Student: The target is a heavy metal-associated domain-containing protein from Pigmentibacter: MFEKLKELFKKDSIENVSVFTLNIEGMNCNSCVNKISKELNSVRVISKYSVFLDKKLVVIEIKDENKIDEVINVINNLGYKVKLLN

The starting nanobody, numbered sequentially, is: EVQLVESGGGLVQAGGSLRLSCAASGSTSEYIQQRWYRQAPGKQRELVASIDMFGRINYVDSVKGRFTISRDNAENTLYLQMNSLKPEDTAVYYCWDRQLSTRLPDYWGQGTQVTVSS

In silico complex, binder last:
């Protein structure tokens, strides 16, 4: 526990960026992708993301890993069922 | 069904350089993230460097400025350029790959030995 906290508080030398993969049930068309992308573009903690319609996946590079639930909630609120794979 | 093979390890004097390669073969699709890990005798395996599908690179503090992670997408090969090597860099180096799929599989190479003599 303390090791994680110490790493998070190593300022100026480490960028705390994590990559998460979300499975999105109900993302079946390009209009779904556009809707999800529009919402993700407004989420400040997201550095970069890619949407893979054929696999129903979104891969997200996030600035603060503790805020992945915020991203999940944004997509859930659009009416999609989201599962965090990692 | 991805196979990772590391190469480029060996014996080198302190201050020297080595370039490690990790060739990926099999049913390789897009990767989400790739990493170099190392494990010294009697120690736990530690992350050395990572690169994600967006090009973001991270290093452990002890190798910053000395090691460079890179990729050759045409050859599907991950590299680690190691400069200014120190005896404490002595370890077995492993590459690691997480593939883009709903199963999100992780793959490990078998490792390559790096030995830095003083």
């Amino acid at each position: 526990m303390f090791e994680k906290l110490k790493e998070l508080f190593k300022k100026d030398s480490i960028e705390n960026v994590s990559v998460f993969t979300l499975n999105i049930e109900g993302m079946n068309c390009n209009s779904c992708v556009n809707k999800i992308s529009k919402e993700l573009n407004s989420v400040r903690v997201i550095s970069k993301y890619s949407v893979f319609l054929d696999k129903k996946l979104v891969v997200i590079e996030i600035k603060d890993e503790n805020k992945i639930d915020e991203v999940i909630n944004v997509i859930n609120n659009l009416g999609y069922k989201v599962k965090l794979l990692n | 069904e991805v196979q990772l093979v590391e190469s480029g390890g060996g014996l080198v004097q302190a201050g020297g350089s080595l370039r490690l390669s990790c060739a990926a073969s099999g049913s390789t699709s897009e990767y989400i993230q790739q990493r170099w890990y190392r494990q010294a005798p009697g120690k736990q395996r530690e992350l050395v460097a990572s690169i994600d599908m967006f090009g973001r690179i991270n290093y452990v503090d002890s190798v910053k400025g000395r090691f460079t992670i890179s990729r050759d997408n045409a050859e599907n090969t991950l590299y680690l350029q190691m400069n200014s090597l120190k005896p404490e860099d002595t370890a077995v180096y492993y590459c690691w790959d997480r593939q883009l799929s709903t199963r999100l599989p992780d793959y490990w190479g078998q490792g390559t030995q790096v030995t830095v003599s003083s």

Tutor: Every structure and binding effect discussed here is predicted by computation, not measured.

Student: What comes of mutating the binder's phenylalanine 54 to leucine and leucine 104 to methionine?

Tutor: A far poorer predicted binder. In CDR2, Phe54 lies against target Lys48, Tyr49, Ser50, Val59 and Glu61. Leucine adds Ile60 and a backbone hydrogen bond to Lys48 but loses Ser50, and contacts elsewhere disappear. Met104 keeps leucine's partners, so the missing ring is the likelier cause.

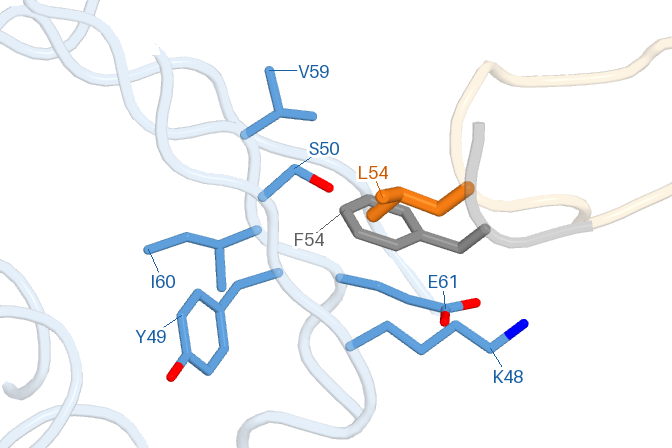
Phenylalanine 54 to leucine, old side chain gray and new orange, with target residues including Tyr49 and Ser50 in blue. Dashes in these pictures mark polar contacts in a single prediction; the text follows the consensus of the predictions, so the two can differ.

Student: And arginine 56 to aspartate with serine 101 to aspartate?

Tutor: That is a poorer predicted binder. Arg56 touches target Val17 and Glu61. Aspartate forms a salt bridge with target Lys48 but brings negative charge near Glu61, which may repel it. Asp101 finds no lasting partner, and the binder shifts.

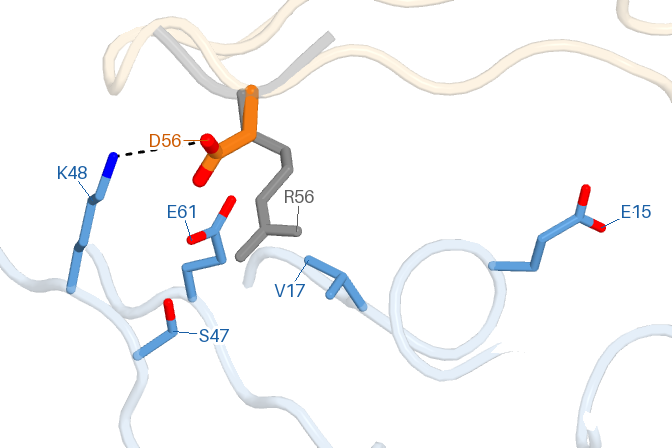
Arginine 56 to aspartate, near target Lys48 and Glu61.

Student: What about phenylalanine 54 to tryptophan, leucine 100 to tyrosine and threonine 102 to valine?

Tutor: A far poorer predicted binder, with no reliable placement on the target. Leu100 in CDR3 normally meets target Phe52, Lys55 and Leu57. Bulkier side chains at 54 and 100 may not fit.

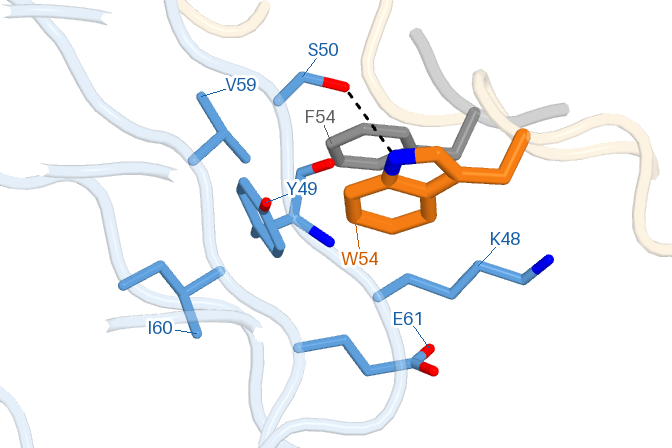
Phenylalanine 54 to tryptophan, near target Tyr49 and Val59.

Student: Serine 29 to aspartate, asparagine 58 to serine and threonine 102 to leucine?

Tutor: This is a better predicted binder and becomes the running best. Leu102 keeps threonine's contact with target Leu57 and also reaches Asn23, while binder Gln33 gains target Val19. Positions 29 and 58 make no stable contact, so leucine's longer reach is a plausible, though unisolated, cause.

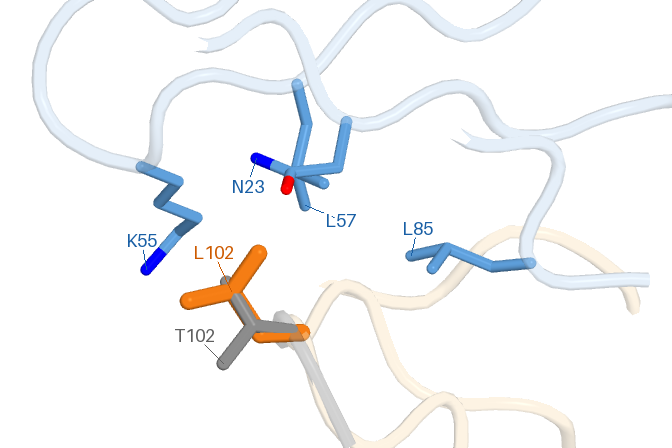
Threonine 102 to leucine, near target Asn23 and Leu57.

Student: From there, phenylalanine 54 to serine and tyrosine 59 to phenylalanine?

Tutor: The result is a far poorer predicted binder whose position is uncertain. Binder Tyr59 has no steady partner to lose, which points toward small, polar serine failing to replace Phe54's broad ring.

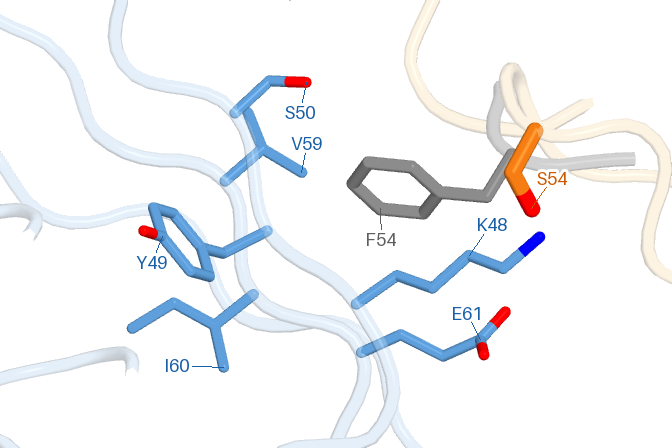
Phenylalanine 54 to serine, overlaid on the earlier pose near target Tyr49 and Val59.

Student: How about isoleucine 32 to valine and methionine 53 to isoleucine?

Tutor: They make a far poorer predicted binder. Position 32 in CDR1 gives up target Thr21 and Val59 and only grazes Val19, while 53 keeps target Phe52 but loses Val59. Shortening both may leave that nonpolar patch poorly covered.

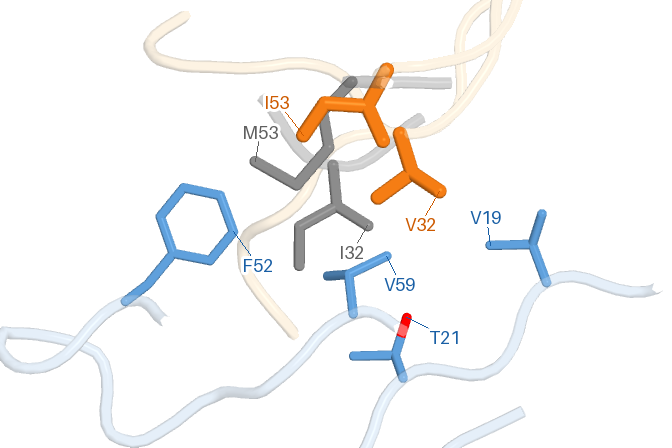
Isoleucine 32 to valine and methionine 53 to isoleucine, near target Phe52 and Val59.

Student: Glutamine 33 to tryptophan, leucine 100 to tyrosine and leucine 104 to serine?

Tutor: A far poorer predicted binder, without a dependable complex to inspect. Two new rings may crowd the interface, and serine probably cannot match Leu104's packing against target Thr21, Leu85 and Asn86.

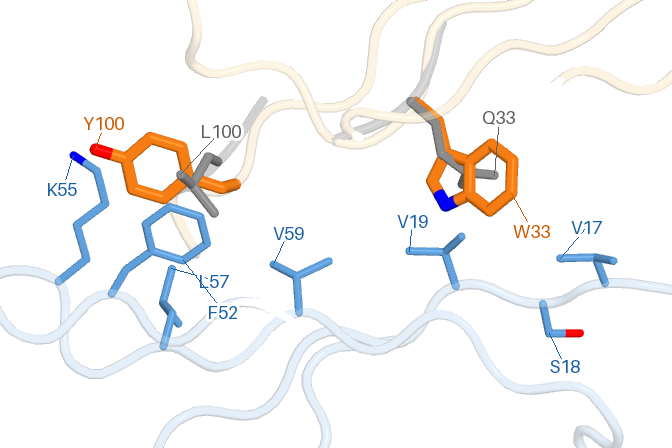
Leucine 100 to tyrosine and glutamine 33 to tryptophan, overlaid on the earlier pose near target Val19 and Phe52.

Student: What of aspartate 52 to glutamate, arginine 56 to phenylalanine and tyrosine 59 to glycine?

Tutor: This step also gives a far poorer predicted binder that cannot be placed reliably. It keeps an acid at 52, previously close to target Glu61, while removing the arginine that may offset their repulsion.

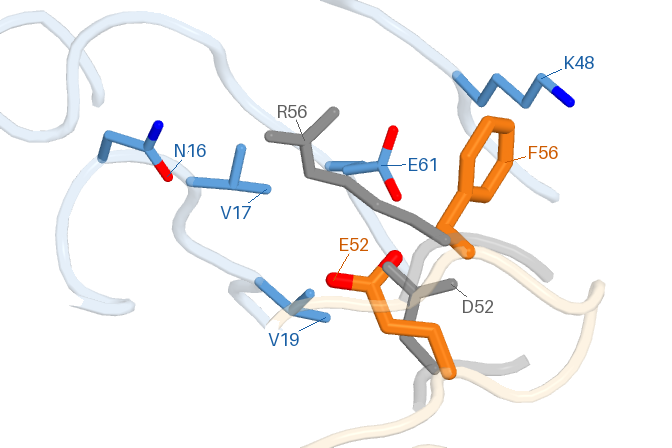
Arginine 56 to phenylalanine and aspartate 52 to glutamate, overlaid on the earlier pose near target Val19 and Glu61.

Student: And isoleucine 32 to phenylalanine, arginine 56 to tyrosine and tyrosine 59 to asparagine?

Tutor: Again a far poorer predicted binder. Losing positive charge beside target Glu61 may matter, but there are no trustworthy new contacts to separate the mutations.

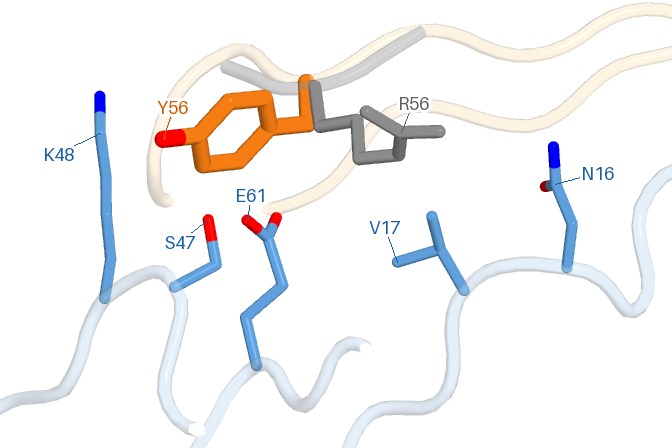
Arginine 56 to tyrosine, overlaid on the earlier pose near target Val17 and Glu61.

Student: Glutamate 30 to alanine with serine 58 to glutamate?

Tutor: That pair yields a far poorer predicted binder with no settled placement. Neither original residue steadily touches the target, so the contacts do not explain it.

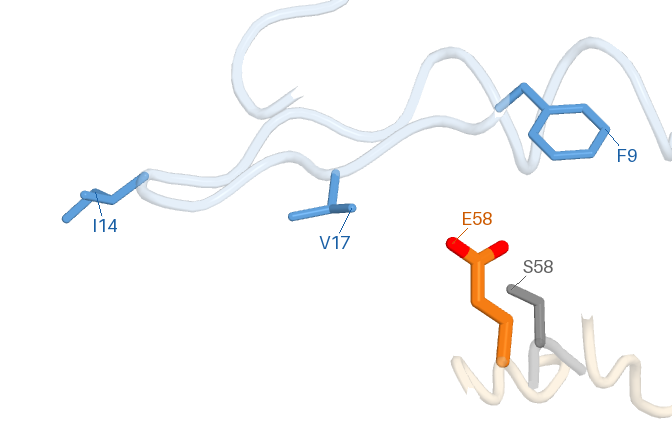
Serine 58 to glutamate, near target Phe9, Ile14 and Val17.

Student: What happens with aspartate 52 to asparagine, methionine 53 to isoleucine and aspartate 106 to glutamate?

Tutor: The design is a better predicted binder, and all three mutations carry forward. Asn52 still rests on target Val19 and now hydrogen-bonds to Glu61, replacing a like-charge pairing. That relief probably outweighs looser packing, as Ile53 only brushes target Phe52 and Val59. Position 106 stays without a regular partner.

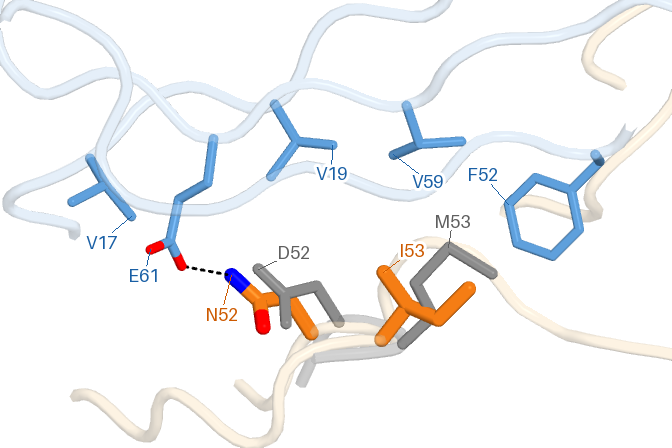
Aspartate 52 to asparagine and methionine 53 to isoleucine, near target Phe52 and Glu61.

Student: Next, isoleucine 32 to leucine, serine 58 to asparagine and leucine 104 to glutamine?

Tutor: A poorer predicted binder. Position 32 trades target Val19 for Val59, and 58 adds target Ile14 to its Glu15 contact. Gln104 hydrogen-bonds to target Thr21 but lets go of Leu85 and Asn86, suggesting that one polar bond does not repay the lost packing.

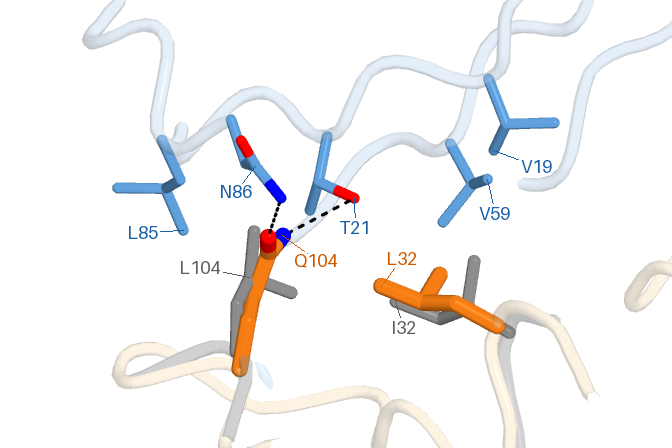
Leucine 104 to glutamine and isoleucine 32 to leucine, near target Thr21, Val59 and Leu85.

Student: The binder's serine 50 to threonine and phenylalanine 54 to tyrosine?

Tutor: It is a far poorer predicted binder. Tyr54 gains hydrogen bonds to target Ser50 and the Val59 backbone, but the binder shifts and its position 50 loses a hydrogen bond to target Glu15. Either small addition could be responsible.

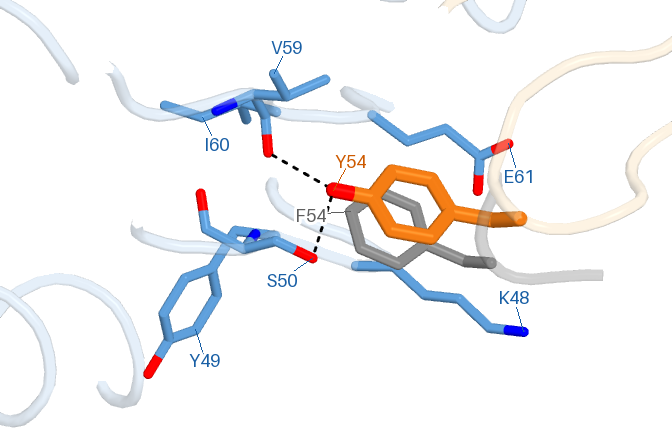
Phenylalanine 54 to tyrosine, near target Ser50 and Val59.

Student: Glutamate 30 to isoleucine with isoleucine 32 to valine?

Tutor: This gives a better predicted binder, the new running best. Ile30 settles against target Phe52, which glutamate only skims, and a nonpolar side chain should suit that ring. Val32 makes just light contacts, but Leu100 gains target Val59 and a backbone hydrogen bond to Lys55. Val32 and Ile53, unfavorable together earlier, are now both present, so their effect seems to depend on their surroundings.

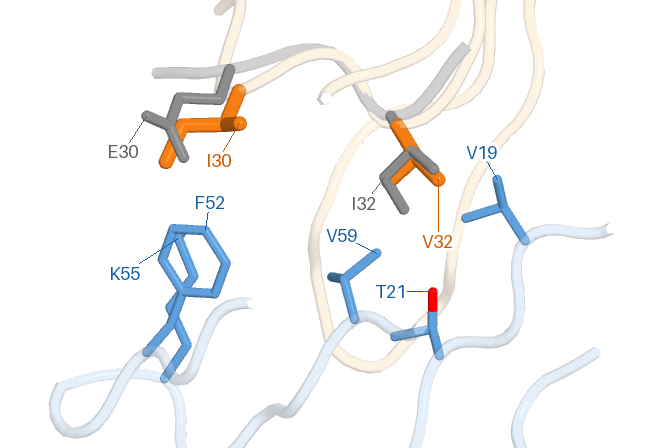
Isoleucine 32 to valine and glutamate 30 to isoleucine, near target Val19 and Phe52.

Student: What about asparagine 52 to alanine, arginine 56 to tyrosine and serine 101 to proline?

Tutor: A far poorer predicted binder, with no credible docking. The mutations remove Asn52's hydrogen bond and Arg56's salt bridge to target Glu61, and proline may also distort CDR3.

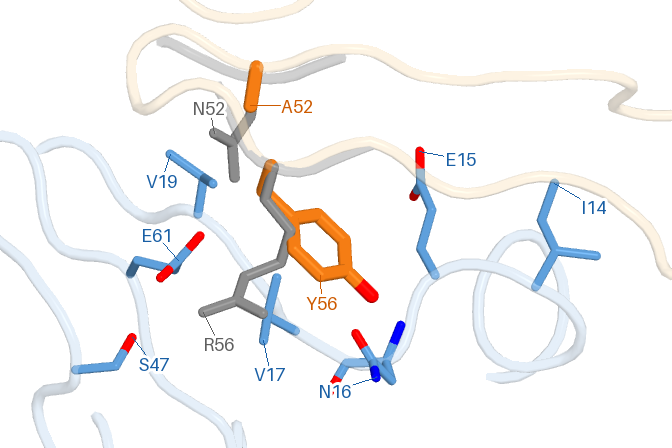
Arginine 56 to tyrosine and asparagine 52 to alanine, overlaid on the earlier pose near target Val17 and Glu61.

Student: Valine 32 to histidine, arginine 56 to asparagine and leucine 100 to phenylalanine?

Tutor: Together they produce a far poorer predicted binder. Asn56 hydrogen-bonds to target Glu61 but cannot form the salt bridge. Phe100 gains target Thr21 while leaving Phe52, Lys55 and Leu57, and His32 holds nothing steadily. Several losses probably add up.

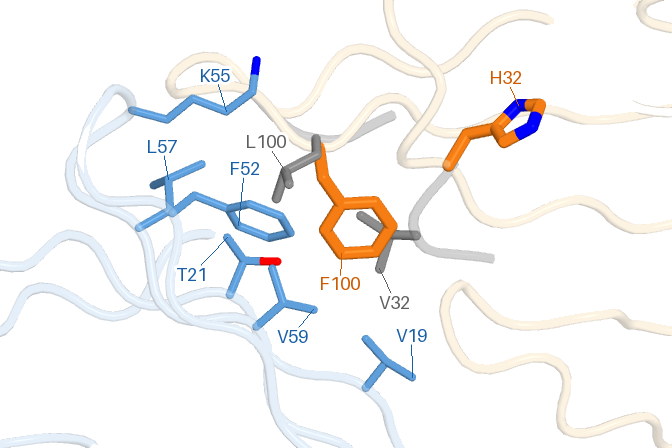
Leucine 100 to phenylalanine and valine 32 to histidine, near target Thr21, Phe52 and Val59.

Student: And isoleucine 30 to proline, phenylalanine 54 to methionine and arginine 56 to histidine?

Tutor: That is a far poorer predicted binder with an unresolved position. Giving up Phe54's ring and Arg56's charge is probably costly, though proline may contribute.

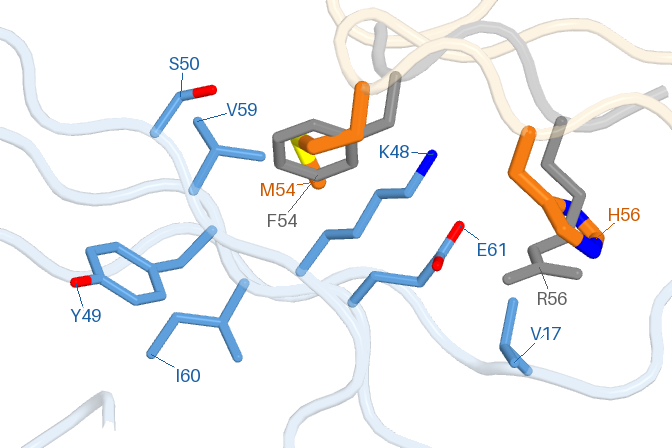
Phenylalanine 54 to methionine and arginine 56 to histidine, near target Tyr49 and Glu61.

Student: Which design is best overall?

Tutor: The one carrying Asp29, Ile30, Val32, Asn52, Ile53, Ser58, Leu102 and Glu106. It is a far better predicted binder than the start, with a confidently modelled interface: EVQLVESGGGLVQAGGSLRLSCAASGSTDIYVQQRWYRQAPGKQRELVASINIFGRISYVDSVKGRFTISRDNAENTLYLQMNSLKPEDTAVYYCWDRQLSLRLPEYWGQGTQVTVSS

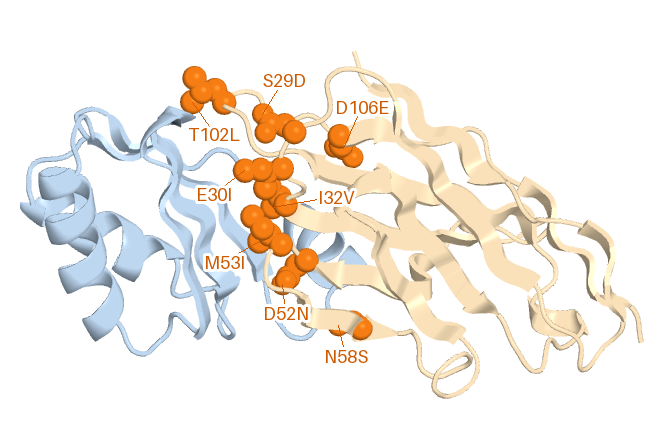
The final complex, target pale blue and binder pale orange, with side chains that differ from the start as orange spheres.

Student: So what does this target want from a binder?

Tutor: The predictions favor phenylalanine at 54 against the target strands bearing Tyr49 and Val59, with neutral Asn52 and positive Arg56 beside target Glu61. They favor aliphatic side chains at 30 and 100 around target Phe52, at 102 by Asn23, and at 104 against Thr21 and Leu85. In the final model, binder Gln33, Arg35 and Ser50 also make polar contacts with target Glu15, and Asp29 pairs with target Lys55.

They disfavor acids near target Glu61, replacing Phe54 or Arg56, aromatic rings at 32 or 100, and polar side chains at 104. Since every step combines mutations, each single-position preference remains an inference.